# Reshaping a nanobody against a bacterial signalling protein

The starting design is a 121-residue nanobody set against a bacterial sensory box histidine kinase/response regulator. All three of its binding loops (CDRs) and part of its framework meet the target, mainly along a helix and the neighbouring strand.

Target sequence: MPNKPLKIMLIDDEDIVGKRLKPALEKTGDLVETFQDGEQALARFNEMPFDIVVTDIRMEKMDGIEILEKVLARSSTTKVIIITGYATVEIAREALSKGAFDFIAKPFKPVDLREIIKRASKELGC

Starting nanobody: QVQLQESGGGLVQPGGSLRLSCAASGFIRRIPLESWVRQAPGEGREWVSVISVGSGSKYYVDSVKGRFTIARDNVKNTLYLLMDSLKSDDTAVYYCAKLERRKGGKTKDYWGQGTQVTVSS

No experiments stand behind these structures or binding outcomes; all are computed predictions. Numbering runs sequentially along each chain, not by an antibody scheme.

The binder's Pro32, Leu33, Trp47, Val50 and Leu99 cover the target helix bearing Val89, Arg93 and Leu96, and binder Asp109 forms a salt bridge with that arginine. CDR2 meets the target strand at Asp102 and Phe103. Each mutant carries replacements in the binder and is compared with its parent, the best design so far.

## Tryptophan in place of Leu33, phenylalanine in place of Arg101

Problem: Leu33 in CDR1 rests on target Arg93 and Leu96, while Arg101 in CDR3 hydrogen-bonds to the target backbone at Leu96 and Ala100. Is this mutant predicted to at least match the parent?

Solution: No, it falls short, and the parent stays. No reliable binding arrangement emerges. Crowding by tryptophan or the loss of arginine's hydrogen bonds could be responsible.

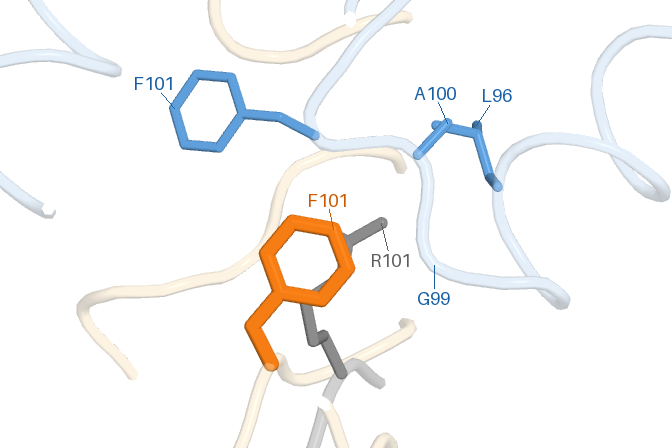
Phenylalanine (orange) in place of Arg101 (gray), with target Leu96, Gly99, Ala100 and Phe101 (blue). Here and below, any dashes link polar atoms that lie close in one sampled model; a bond that most other predictions lack is treated as absent in the text.

## Lysine in place of Ser52, tyrosine in place of Gly104

Problem: Ser52 in CDR2 hydrogen-bonds to target Asp102, and Gly104 in CDR3 has no lasting contact. Does the mutant retain less predicted affinity than the parent?

Solution: No, it holds more and becomes the parent. Lys52 forms a salt bridge with target Asp102, lies against target Phe103 and hydrogen-bonds to its backbone. Tyr104 rests on target Ser76. Elsewhere, binder Arg30 pairs with target Glu123 and binder Leu99 and Thr107 reach target Ser97, while binder Ser55 and Tyr59 give up contacts. Lysine's charge plausibly helps, though either replacement could contribute.

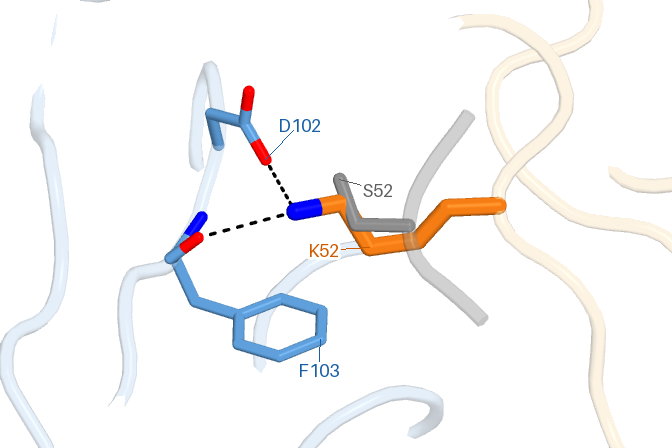
Lysine in place of Ser52, with target Asp102 and Phe103.

## Tyrosine in place of Arg29, glycine in place of Tyr104

Problem: Arg29 in CDR1 has no regular partner, while Tyr104 touches target Ser76. True or false: mutant and parent are predicted to bind about equally?

Solution: False; the mutant does worse and is dropped. Its placement is uncertain. Glycine may cost packing and loosen CDR3, but the replacement at 29 could also matter.

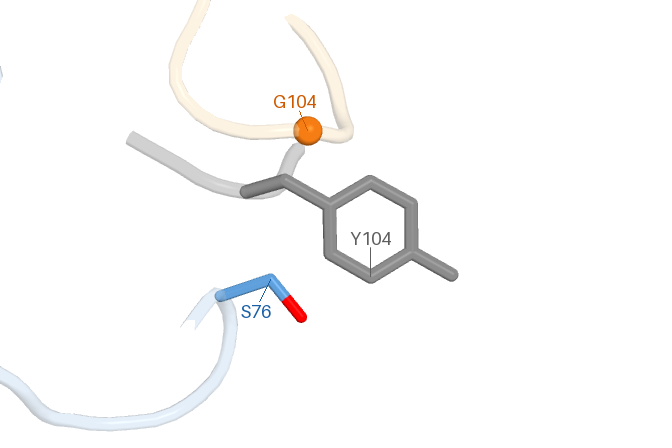
Glycine in place of Tyr104, with target Ser76.

## Histidine in place of Tyr104

Problem: Tyr104 lies against Ser76 in a target loop. Does a smaller, more polar ring compromise recognition?

Solution: No, predicted recognition is about the same, and the parent keeps tyrosine. Histidine also leans on target Ser76, suggesting that either ring serves.

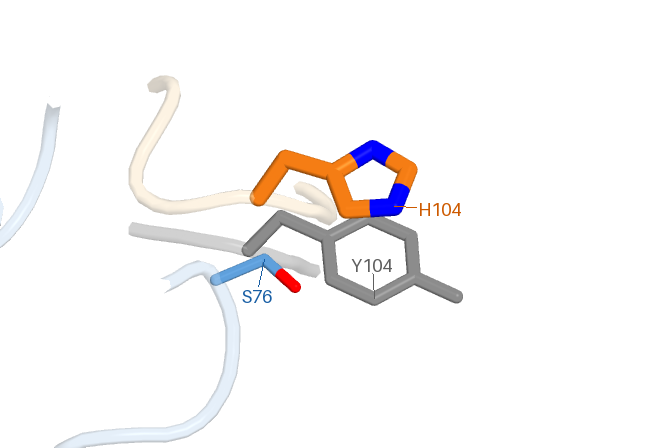
Histidine in place of Tyr104, with target Ser76.

## Serine in place of Gly54

Problem: Gly54 in CDR2 makes no consistent target contact. Does serine weaken or strengthen binding?

Solution: It strengthens predicted binding and is carried forward. Ser54 hydrogen-bonds to target Asp102, joining binder Lys52. Binder Pro32 and Leu33 also settle against target Leu96 and Ala92, respectively. A small hydroxyl probably suits the carboxylate without crowding it.

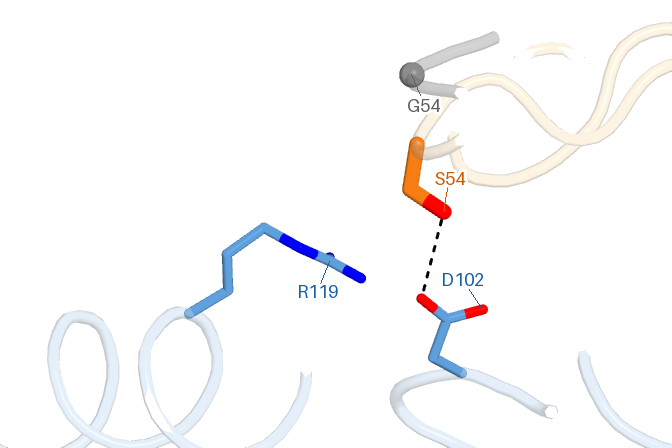
Serine in place of Gly54, with target Asp102 and Arg119.

## Histidine in place of Tyr104, with Ser54 present

Problem: Tyr104 still touches target Ser76 in the new parent. Where does the histidine mutant stand now?

Solution: About level in predicted binding, so tyrosine stays. Histidine preserves the contact, which again suggests that tyrosine's hydroxyl is dispensable.

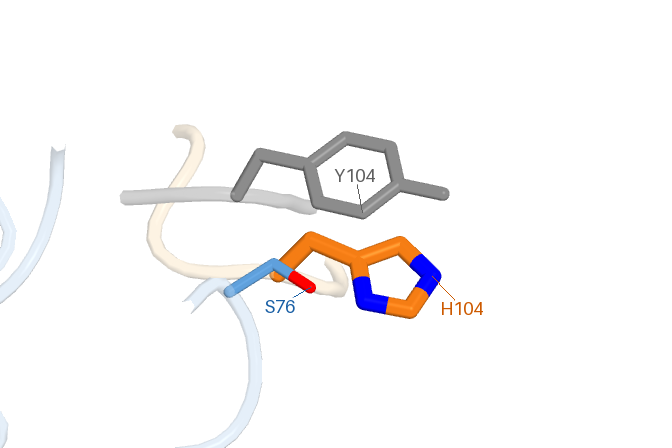
Histidine in place of Tyr104, beside target Ser76.

## Threonine in place of Val50

Problem: Val50 in CDR2 sits against target Val89. Is the mutant expected to bind at least as well as the parent?

Solution: No, it falls far short and is discarded. It cannot be placed reliably on the target. Threonine has nearly valine's shape but trades a methyl for a hydroxyl, so the likely cost is burying a polar group against a hydrophobic patch.

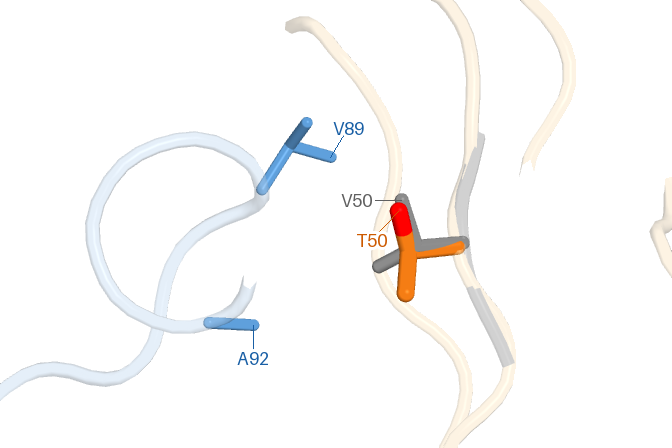
Threonine in place of Val50, laid onto the parent's pose, with target Val89 and Ala92.

## Tyrosine in place of both Arg30 and Ser54

Problem: Arg30 in CDR1 forms a salt bridge with target Glu123, and Ser54 hydrogen-bonds to target Asp102. Does this mutant retain less affinity?

Solution: Yes, it is predicted to retain less, and the parent stays. Tyr30 finds no stable partner, while Tyr54 lies against target Arg119. Binder Pro32 and Leu33 lose touch with target Leu96 and Ala92, respectively. The new packing apparently cannot repay these losses and the broken bonds to the acidic residues.

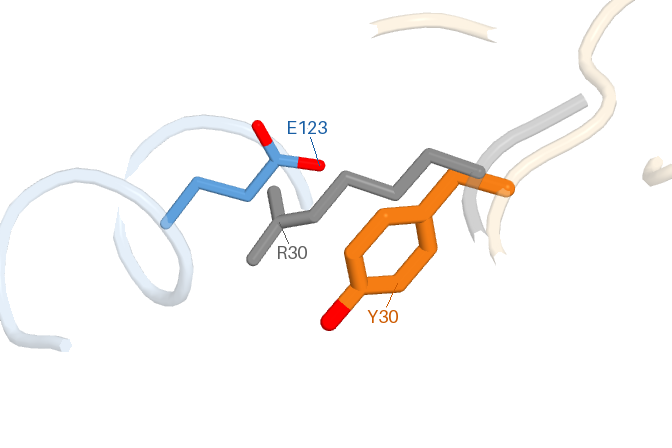
Tyrosine in place of Arg30, with target Glu123.

## Leucine in place of Pro32, phenylalanine in place of Arg101

Problem: Pro32 in CDR1 touches target Leu96. Binder Arg101 now lies against target Phe101, hydrogen-bonds to its backbone and forms a salt bridge with target Glu123. Is it true that mutant and parent bind about equally?

Solution: No; predicted binding is far worse, and neither replacement is kept. The complex is poorly defined. Phenylalanine lacks arginine's charge and side-chain hydrogen bonds, a plausible cause, though leucine may contribute.

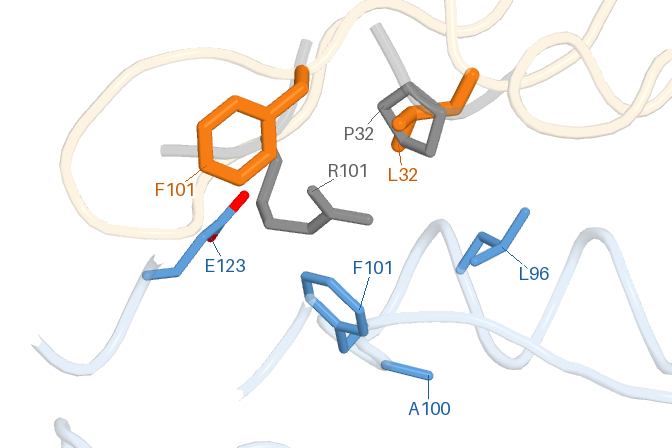
Phenylalanine in place of Arg101 and leucine in place of Pro32, with target Leu96, Ala100, Phe101 and Glu123.

## Alanine in place of Val50

Problem: Val50 makes a hydrophobic contact with target Val89. Does shortening it compromise recognition?

Solution: Yes, predicted recognition suffers, so valine stays. Ala50 still reaches target Val89, but binder Ser54 loses its hydrogen bond to target Asp102. Alanine probably fills the space less well. Its penalty is milder than threonine's, suggesting that polarity costs more here than lost bulk.

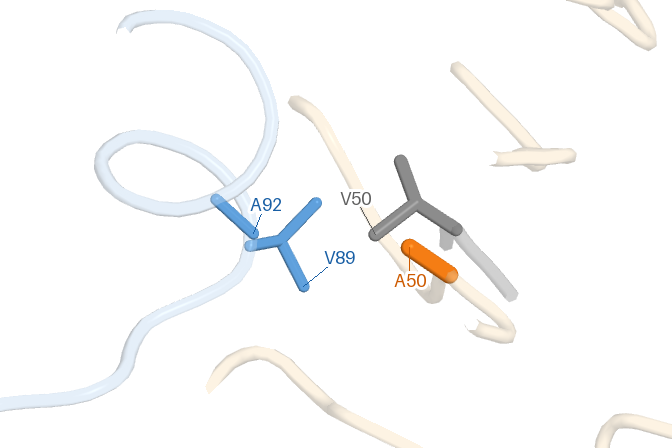
Alanine in place of Val50, with target Val89 and Ala92.

## Lysine in place of Arg101, leucine in place of Gly105

Problem: Binder Arg101 engages target Phe101 and Glu123, while Gly105 in CDR3 only grazes target Leu72, Lys98 and Gly99. Do these replacements weaken or strengthen binding?

Solution: They greatly weaken predicted binding and are dropped. No trustworthy fit appears. Lysine keeps the charge but may miss the bonds made by arginine's broad, flat tip; alternatively, leucine may crowd the loop.

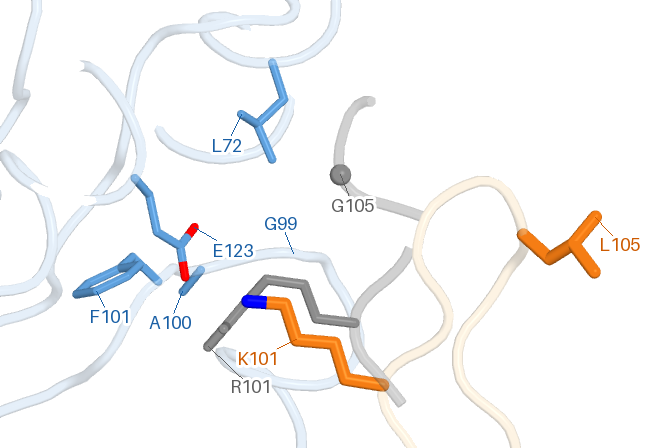
Lysine in place of Arg101 and leucine in place of Gly105, with target Leu72, Gly99, Phe101 and Glu123.

## Valine in place of Tyr59, leucine in place of Arg101

Problem: Tyr59 in CDR2 spans target Ala87, Thr88, Val89 and Phe103, and binder Arg101 links target Phe101 and Glu123. Where does this mutant stand relative to the parent?

Solution: Far behind in predicted binding, so the parent stays. Its position on the target is unresolved. Valine probably cannot cover the same surface as the ring, and leucine cannot supply arginine's polar bonds.

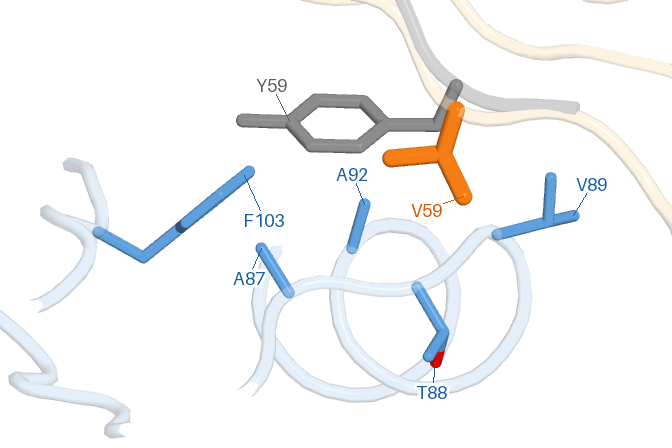
Valine in place of Tyr59, laid onto the parent's pose, with target Ala87, Thr88, Val89 and Phe103.

## Valine in place of Pro32, asparagine in place of Gly105

Problem: Pro32 rests on target Leu96, and Gly105 merely brushes target Leu72, Lys98 and Gly99. Does the mutant clear the bar set by the parent?

Solution: Yes, it far surpasses it in predicted binding and becomes the parent. Val32 keeps the contact with target Leu96. Asn105 nestles against target Leu72 and hydrogen-bonds to target Lys79 and the target backbone at Ser76 and Thr78. An amide both donates and accepts hydrogen bonds, which likely suits this loop, although valine's share of the gain is unknown.

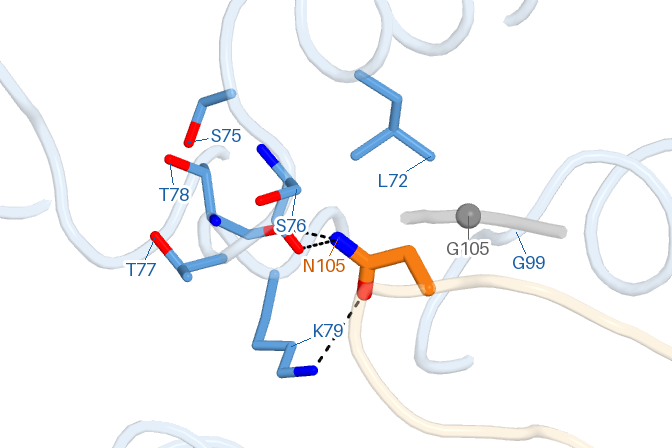
Asparagine in place of Gly105, with target Leu72, Ser76, Thr78 and Lys79.

## Tyrosine in place of Ser54, asparagine in place of Tyr59

Problem: Ser54 bonds to target Asp102, and Tyr59 covers target Ala87, Thr88, Val89 and Phe103. Does the mutant keep less affinity than its parent?

Solution: Yes, its computed affinity is far lower, and it is set aside. Tyr54 again contacts target Arg119 instead of Asp102, while Asn59 only skims the ring's old patch. Binder Leu33 loses target Ala92, and framework Val61 loses target Val89. Thinner packing and the missing hydrogen bond may both matter.

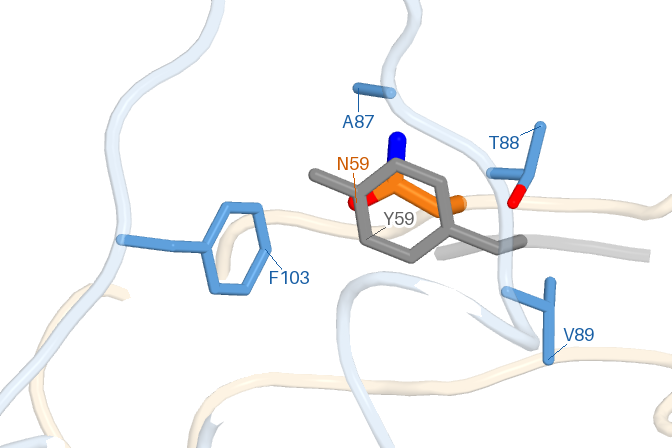
Asparagine in place of Tyr59, with target Ala87, Thr88, Val89 and Phe103.

## Isoleucine in place of Leu33, aspartate in place of Ser54

Problem: Leu33 lies across target Ala92, Arg93 and Leu96, and Ser54 bonds to target Asp102. True or false: this mutant binds about as well as the parent?

Solution: False; modelled binding is far worse, and the parent stays. Asp54 gains a salt bridge with target Arg119 but brings a negative charge close to target Asp102. Ile33 misses target Ala92, and binder Tyr59 and Val61 lose target Val89. Repulsion and poorer packing probably outweigh the new bridge.

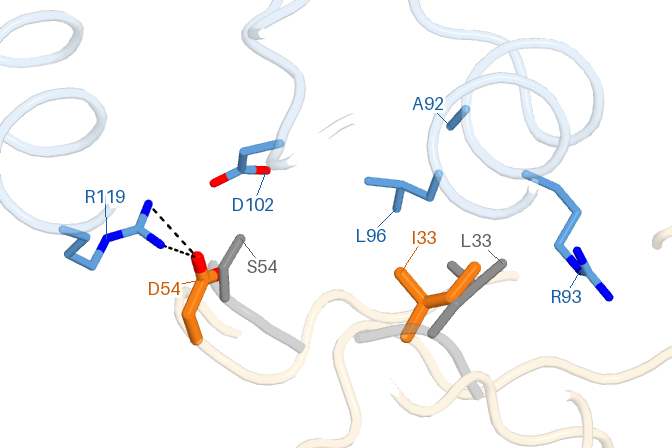
Isoleucine in place of Leu33 and aspartate in place of Ser54, with target Ala92, Arg93, Leu96, Asp102 and Arg119.

## Lysine in place of Leu33, alanine in place of Val50

Problem: Leu33 touches target Ala92, Arg93 and Leu96, and Val50 touches target Val89. Does replacing both compromise recognition?

Solution: Yes, predicted recognition is severely compromised, and the mutant is dropped. No dependable complex emerges. Alanine is already unfavorable alone, and lysine likely adds to the harm by placing positive charge in a hydrophobic patch beside target Arg93.

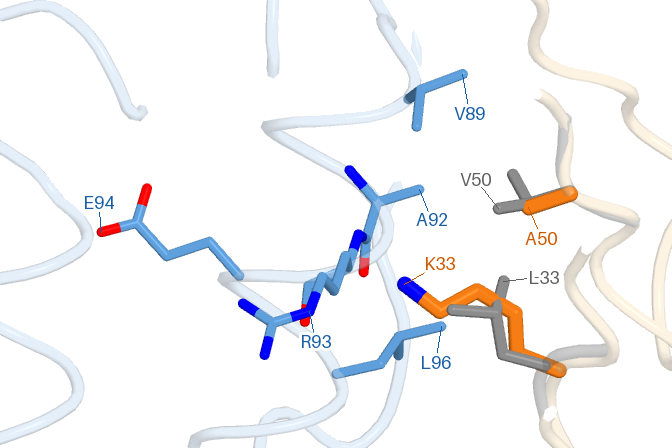
Lysine in place of Leu33 and alanine in place of Val50, laid onto the parent's pose, with target Val89, Ala92, Arg93 and Leu96.

## The final design and what the target wants

The best design carries valine in place of Pro32, lysine in place of Ser52, serine in place of Gly54, tyrosine in place of Gly104 and asparagine in place of Gly105. It is predicted to bind far better than the start, with a confidently modelled interface.

Final nanobody: QVQLQESGGGLVQPGGSLRLSCAASGFIRRIVLESWVRQAPGEGREWVSVIKVSSGSKYYVDSVKGRFTIARDNVKNTLYLLMDSLKSDDTAVYYCAKLERRKYNKTKDYWGQGTQVTVSS

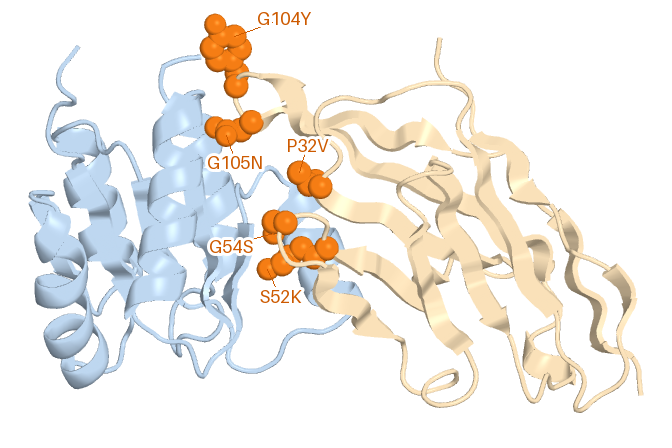
The final complex, with the target pale blue, the binder pale orange and side chains that differ from the start as orange spheres.

The predictions favor close hydrophobic cover of the target helix from Val89 to Leu96, supplied by binder Val32, Leu33, Trp47, Val50, Tyr59, Val61 and Leu99. Position 50 gives the clearest evidence, preferring valine to both smaller alanine and polar threonine.

Around that patch, they favor matched polar partners: binder Lys52 and a small, neutral Ser54 for target Asp102, and binder Arg30 and Arg101 for target Glu123. The target loop around Ser76 appears to suit an amide at binder position 105 and a ring, tyrosine or histidine, at 104.

They argue against bulk or negative charge at binder position 54, a small side chain at 59, and replacing Leu33 or Arg101. These cautions all come from paired replacements, so the cost of each alone remains an inference.